Target, an acyl-CoA thioester hydrolase from Opitutae: MIRSETDIRVRYAETDAMGFVHHANYLIWFELARIEMLDALDMPYQKMEEQGYLLPVLKAELNYKQAAYFDDRLKVFCYVKEKPKVRIVIEYEVFRGATMLCSGSTEHAFINREGQPVRPVKSVMESFAQAIDSN

Starting binder, a nanobody: QVQLQESGGGLVQSGGSLRLSCAASRNILDFINMGWYRQAPGNQRELVASITRGGSTLYVDSVKGRFTISRDIAENTVYLQMNSLNPEDTAVYYCKGFEYRGGGWHNYWGKGTQVTVSS

A model of the two together, with the target as the first chain:
Amino acid sequence: MIRSETDIRVRYAETDAMGFVHHANYLIWFELARIEMLDALDMPYQKMEEQGYLLPVLKAELNYKQAAYFDDRLKVFCYVKEKPKVRIVIEYEVFRGATMLCSGSTEHAFINREGQPVRPVKSVMESFAQAIDSN
Amino acid sequence: QVQLQESGGGLVQSGGSLRLSCAASRNILDFINMGWYRQAPGNQRELVASITRGGSTLYVDSVKGRFTISRDIAENTVYLQMNSLNPEDTAVYYCKGFEYRGGGWHNYWGKGTQVTVSS
Repeated sequence: MIRSETDIRVRYAETDAMGFVHHANYLIWFELARIEMLDALDMPYQKMEEQGYLLPVLKAELNYKQAAYFDDRLKVFCYVKEKPKVRIVIEYEVFRGATMLCSGSTEHAFINREGQPVRPVKSVMESFAQAIDSN
Repeated sequence: QVQLQESGGGLVQSGGSLRLSCAASRNILDFINMGWYRQAPGNQRELVASITRGGSTLYVDSVKGRFTISRDIAENTVYLQMNSLNPEDTAVYYCKGFEYRGGGWHNYWGKGTQVTVSS
């Protein structure tokens, strides 16, 4: 599998009137970590878009466990456990030290500019396959 | 033009450790993504670990928990600490830089350093 790690520092703008991070910001943190993972794989979104692919989110699932607060220092882990085909599933964990704050997943499609599901070009598929240690 | 130079390879016994270094010719580490790749004889070059310009790290499963990528931006150097080495880690290890510049994508490769793990 692929495993990446991204650091987040919680900002005031991410907290609400209740004094802790609004739940919607976890999706923004997932997106940031996903972008970093793809950069680390030498497959940044911009490169894929120039090759004619878009990668929209189809589904997101989140399990909130504990609150985050302003100035918390968090780690966001991304996992890709299975080789993608037309779709890719990404799993996420958010930690403050040893404490898990949130877990989740996103499912994405590879689509062309006409919005039709497609398999990515061979070079993109090979990059994912090489990086994923399959049984 | 960016030049990358690997060092720190060598012969080590199974279970041993090595630290690879990749020196960049310019102060670029917070502007480009960096990675370690390896190539065993008869195989394609494969990703081992990478670090983004923002400091995010990625590992392939075969090295997770044994290898650590890091960098010293002030020294223009990326490191790969390799622990608990086994004979399957034997390969030429390459440093790679990747960036978008001047409307195009650019890759920079070092010349490689040999790592040999004896049983």

The site spans the target's N-terminal strand (Ile2 to Ile8), a helix bearing Glu36, Ala40 and Leu41, the stretch from Asp42 to Glu50, and the C-terminal region around Gln130. Residues are numbered sequentially along each chain, not by an antibody scheme. All structures and outcomes here are computed predictions, and none comes from an experiment. Each design is compared with the parent sequence, meaning the best one so far.

## Design 1

Problem: What does Tyr100Leu do in the binder's CDR3?

Solution: It is predicted to diminish binding sharply. Tyr100 only grazes target Gln46 and Glu50, while leucine rests against Gln46. These contacts do not explain so large a loss.

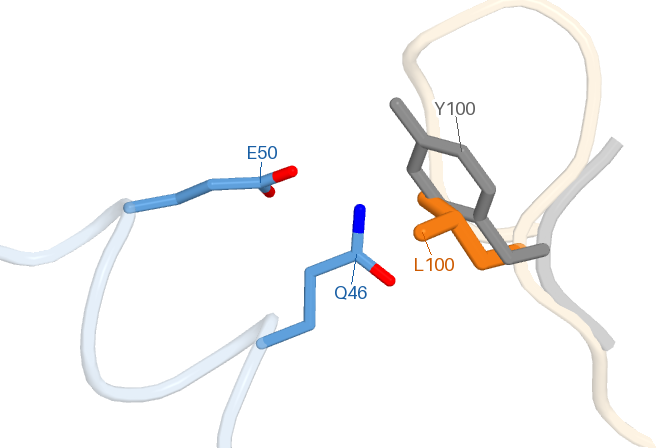
Tyr100Leu, with the old side chain gray, the new one orange, and target Gln46 and Glu50 blue. The close-ups each come from a single predicted structure, whose polar contacts are dashed; the discussion ignores those that don't recur across predictions.

## Design 2

Problem: What if Tyr100Leu comes with Leu58Pro and Tyr59Lys in CDR2?

Solution: The trio is predicted to diminish binding greatly. In the parent sequence, Leu58 nestles against target Ile2, Ser4, Ala40 and Leu41, and Tyr59 pairs backbone to backbone with target Arg3. The variant cannot be placed reliably. Proline may distort that pairing, but its effect is not isolated.

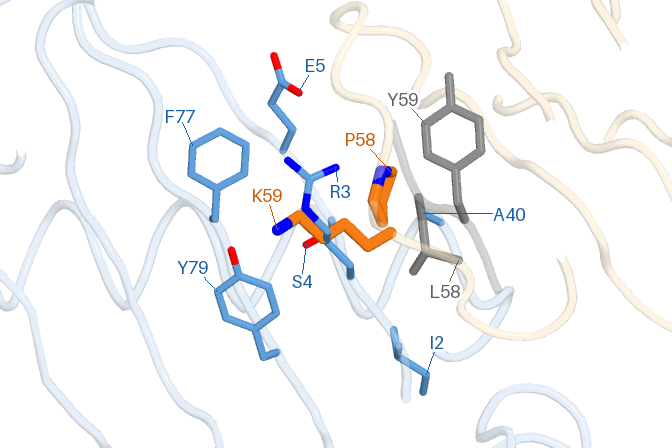
Leu58Pro and Tyr59Lys overlaid on the parent pose, near target Ile2, Arg3, Ser4 and Ala40.

## Design 3

Problem: How does the binder respond to Trp105Gly in CDR3?

Solution: Predicted binding is essentially unchanged, and the parent sequence stays. Trp105 lies against target Pro44, Gln46 and Lys47 and hydrogen-bonds to Glu50. Glycine makes no lasting contact, but binder Tyr100 now meets target Pro44 and Lys47, so one aromatic ring may cover for another.

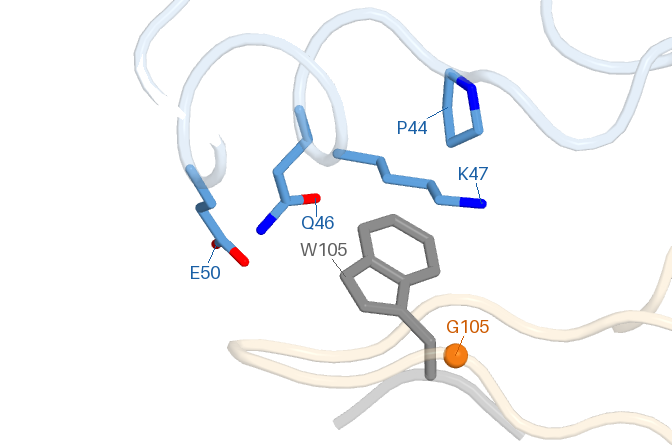
Trp105Gly beside target Pro44, Gln46, Lys47 and Glu50.

## Design 4

Problem: What follows from Thr52Gly in CDR2 with Lys96Gln and Tyr100Trp in CDR3?

Solution: Together they are predicted to diminish binding severely, and no dependable complex emerges. Glycine removes a side chain that hydrogen-bonds to target Glu36 and touches Asp39 and Ala40. Neutral glutamine cannot keep Lys96's salt bridge to target Asp42, and tryptophan enlarges a lightly engaged residue. Any of these could contribute.

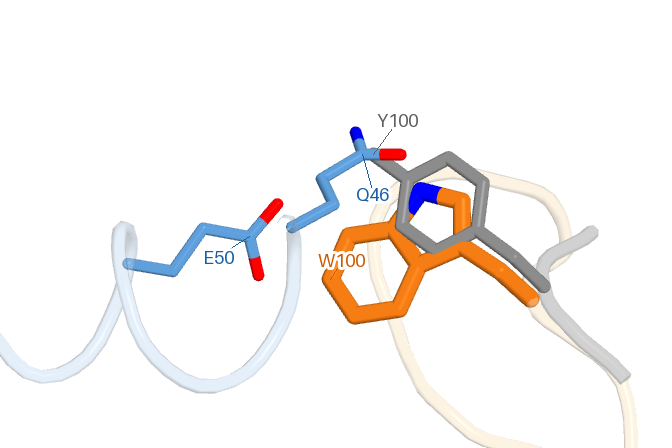
Tyr100Trp overlaid on the parent pose, near target Gln46 and Glu50.

## Design 5

Problem: How do the adjacent CDR2 substitutions Thr57Met, Leu58Tyr and Tyr59Ser fare?

Solution: This set is predicted to diminish binding steeply, leaving the binder's position uncertain. Thr57 and Tyr59 originally form backbone hydrogen bonds with target Glu5 and Arg3. Between them, tyrosine may be too bulky for Leu58's space, though the three effects cannot be separated.

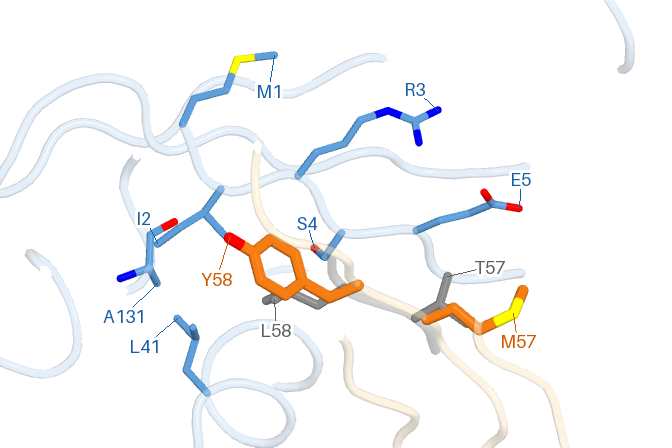
Leu58Tyr and Thr57Met overlaid on the parent pose, along target Met1 to Glu5 and Leu41.

## Design 6

Problem: What does Leu58Ser do alone?

Solution: This single CDR2 substitution is predicted to diminish binding drastically. Leucine bridges the target's strand at Ile2 and Ser4 and its helix at Ala40 and Leu41. With serine, no trustworthy arrangement is found. A small polar side chain probably cannot fill this largely hydrophobic patch.

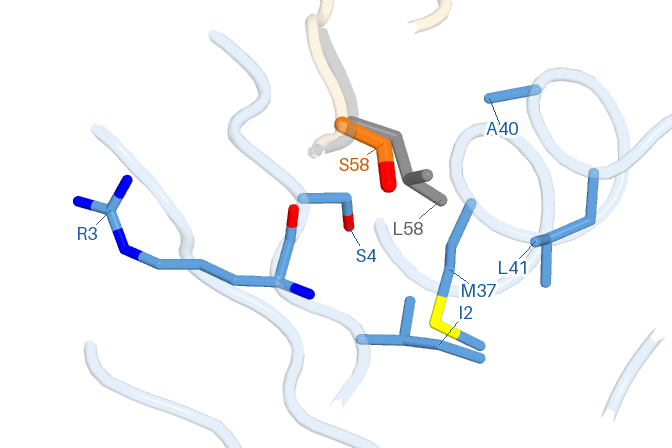
Leu58Ser overlaid on the parent pose, among target Ile2, Ser4, Ala40 and Leu41.

## Design 7

Problem: What happens with Ser50Gly, Thr57Asp and Tyr59Met, all in CDR2?

Solution: The combination is predicted to diminish binding greatly. Gly50 loses serine's hydrogen bond to the backbone of target Ala40. Asp57 merely brushes target Arg3 to Glu5 and Met59 holds no stable contact, so both lose their strand pairing. Binder Asp61 trades its backbone pairing with target Met1 for a different hydrogen bond.

New contacts from binder Tyr37 to target Asp42 and binder Leu47 to target Leu41 do not compensate. Repulsion between Asp57 and target Glu5 is one possible contributor.

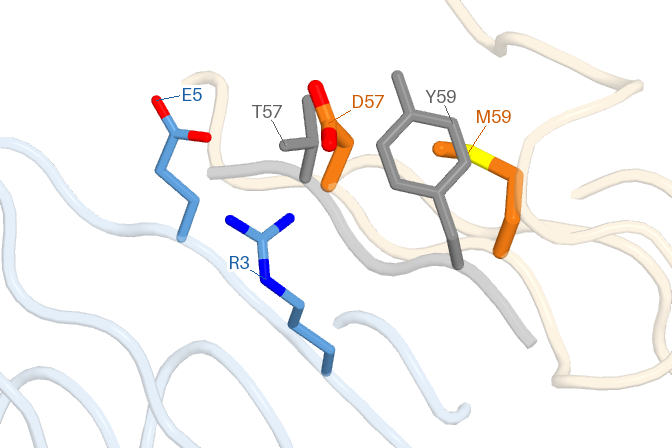
Thr57Asp and Tyr59Met opposite target Arg3 and Glu5.

## Design 8

Problem: What is the effect of Lys96Gly in CDR3?

Solution: On its own, it is predicted to diminish binding severely. The salt bridge to target Asp42 is no longer possible, and the binder finds no well-defined placement. That charge pair appears to be an anchor, although glycine may also loosen the base of the loop.

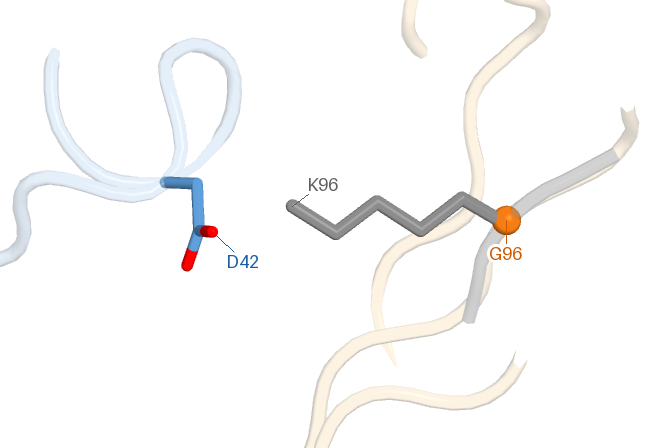
Lys96Gly overlaid on the parent pose, facing target Asp42.

## Design 9

Problem: How does Ser50Asn in CDR2 compare with the parent sequence?

Solution: It is predicted to diminish binding sharply. Like serine, asparagine touches target Ala40 and hydrogen-bonds to its backbone, so the local contacts offer no explanation. Elsewhere, binder Asp61 loses its backbone bond to target Met1, perhaps because the larger residue shifts the binder.

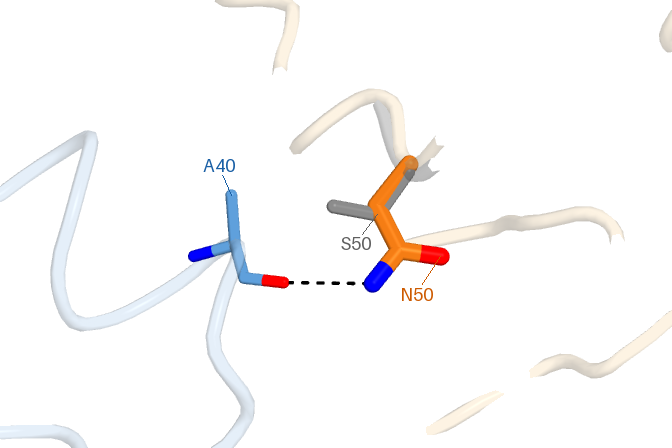
Ser50Asn next to target Ala40.

## Design 10

Problem: What about Ser50Trp at the same position?

Solution: Tryptophan is also predicted to diminish binding greatly, and it yields no reliable complex. Serine's small hydroxyl sits right against the backbone of target Ala40. Together with the asparagine result, this suggests little room for anything larger.

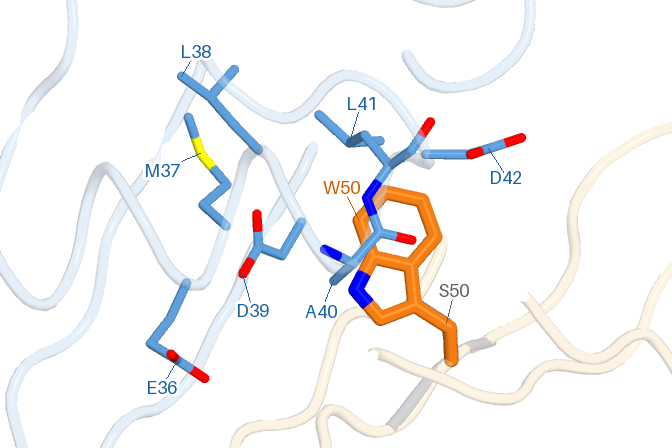
Ser50Trp overlaid on the parent pose, against target Glu36 to Asp42.

## Design 11

Problem: What comes of Ser56Asn and Leu58Glu in CDR2 plus Phe98Tyr in CDR3?

Solution: These are predicted to diminish binding heavily, with the docking left unresolved. In the parent sequence, Ser56 hydrogen-bonds to target Thr6 and Glu36, and Phe98 leans on target Asp42. A charge in Leu58's hydrophobic patch is a plausible cause, given Leu58Ser, but the other substitutions may share the blame.

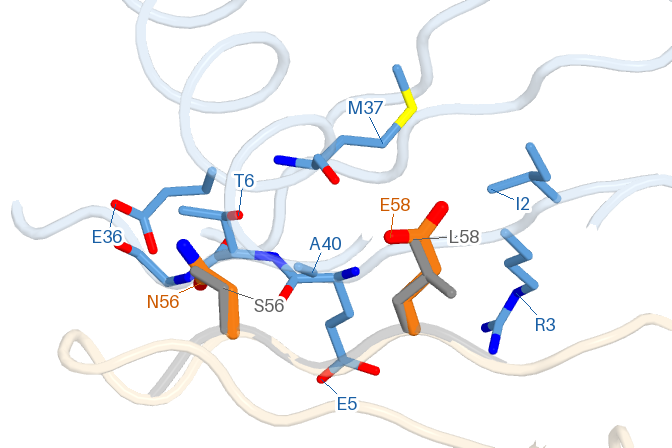
Leu58Glu and Ser56Asn overlaid on the parent pose, near target Ile2, Thr6, Glu36 and Ala40.

## Design 12

Problem: What does Gly54Arg do in CDR2?

Solution: It is predicted to boost binding, and this design becomes the parent sequence. Glycine scarcely reaches target Glu36, whereas arginine lies against it. The long side chain probably adds contact surface, and its positive charge should suit this acidic area, although no salt bridge is seen.

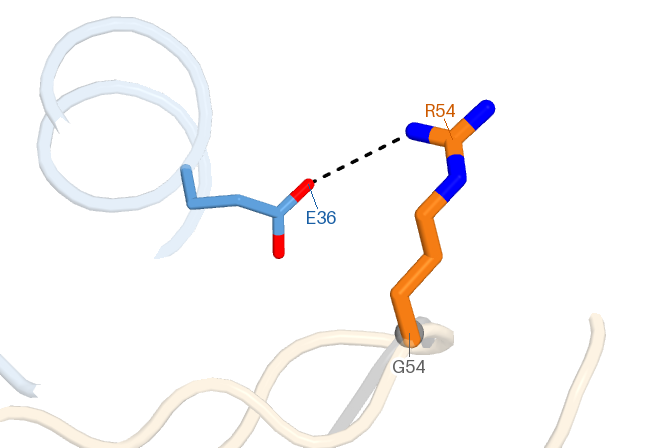
Gly54Arg beside target Glu36.

## Design 13

Problem: How do Ser50Glu and Arg54Thr in CDR2 fare with Phe98Trp in CDR3?

Solution: They are predicted to diminish binding steeply, and the variant has no credible placement. Threonine replaces the arginine that meets target Glu36, glutamate brings bulk and charge beside target Ala40, and tryptophan enlarges the ring at target Asp42. Crowding at position 50 would fit earlier designs, but is not isolated here.

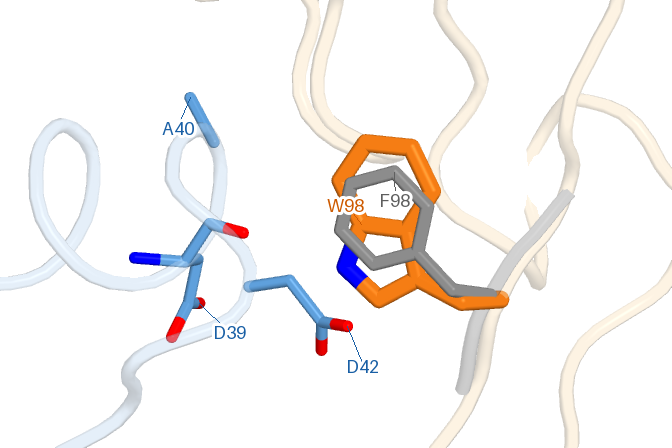
Phe98Trp overlaid on the parent pose, near target Asp39, Ala40 and Asp42.

## Design 14

Problem: What results from Met34Ile in CDR1, Thr57Lys in CDR2 and Trp105Tyr in CDR3?

Solution: The group is predicted to boost binding, and all three join the parent sequence. Neither residue at position 34 makes lasting contact with the target. Lys57 keeps the backbone bond to target Glu5 and may complement its charge.

Tyr105 retains tryptophan's packing against target Pro44 and Lys47 and adds a hydrogen bond to the Lys47 backbone, while giving up Gln46 and Glu50. Binder Tyr100 also loses a hydrogen bond to target Glu50. No single substitution can be credited with the gain.

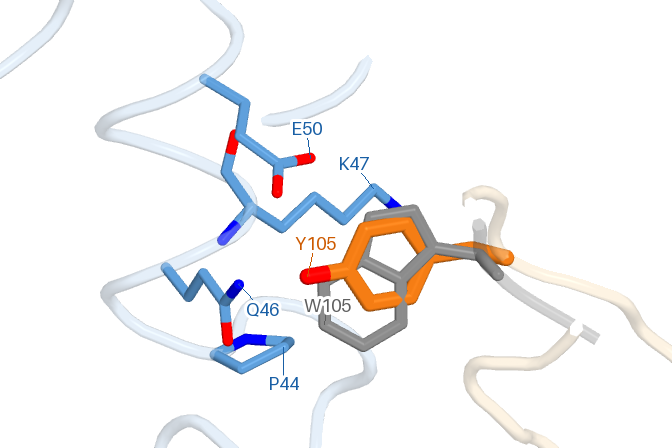
Trp105Tyr beside target Pro44, Gln46, Lys47 and Glu50.

## Design 15

Problem: What happens when Arg54Pro and Ser56Tyr in CDR2 accompany Lys96Gly in CDR3?

Solution: The three are predicted to diminish binding drastically, so the parent sequence stands. There, Arg54 touches target Leu32 and Glu36 and hydrogen-bonds to the backbone of Asp7, while Ser56 bonds to target Thr6 and Glu36. The variant cannot be positioned with any certainty. Lys96Gly, which removes the salt bridge to target Asp42, is very damaging even alone, so the cost of the other two is unclear.

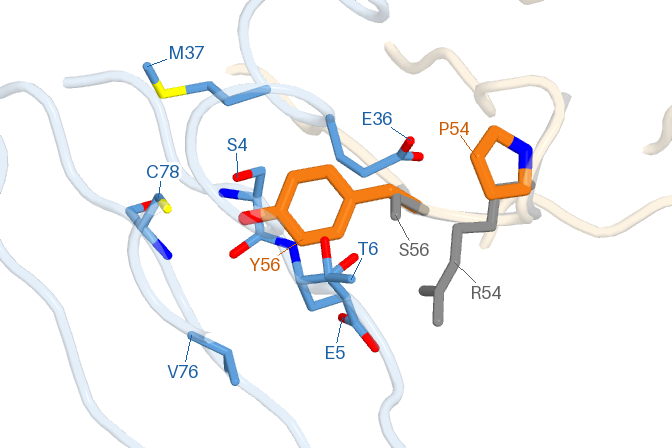
Ser56Tyr and Arg54Pro overlaid on the parent pose, near target Thr6, Glu36 and Met37.

## The resulting binder

The best design overall: QVQLQESGGGLVQSGGSLRLSCAASRNILDFINIGWYRQAPGNQRELVASITRRGSKLYVDSVKGRFTISRDIAENTVYLQMNSLNPEDTAVYYCKGFEYRGGGYHNYWGKGTQVTVSS

It carries Met34Ile, Gly54Arg, Thr57Lys and Trp105Tyr, which together are predicted to boost binding greatly over the start.

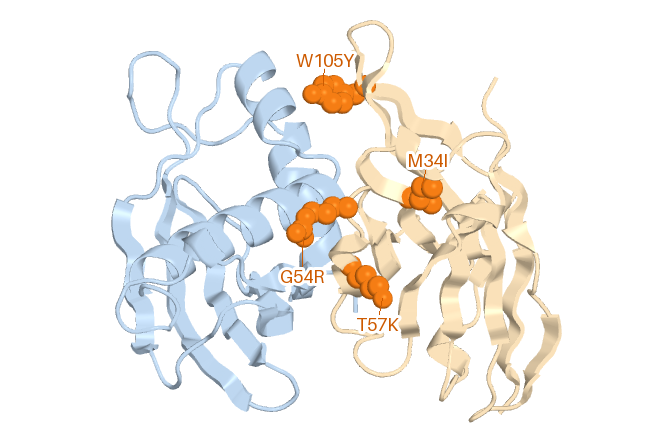
The whole final complex, with the target pale blue, the binder pale orange, and side chains that differ from the start as orange spheres.

## What this target wants

The predictions favor a CDR2 whose backbone pairs with the target's N-terminal strand through positions 57 and 59, with hydrophobic Leu58 lodged between strand and helix. Small hydroxyl side chains at binder positions 50, 52 and 56 supply hydrogen bonds to target Ala40, Glu36 and Thr6. Positive residues suit the acidic surface: Lys96 at target Asp42, Arg54 at target Glu36, and possibly Lys57 near target Glu5. Binder position 105 is more forgiving, with an aromatic ring from either it or position 100 covering target Pro44 and Lys47.

The predictions disfavor enlarging binder Ser50, making Leu58 small and polar, stripping away the Lys96 side chain, or swapping Tyr100 for leucine. Combinations that loosen the strand pairing also look best avoided.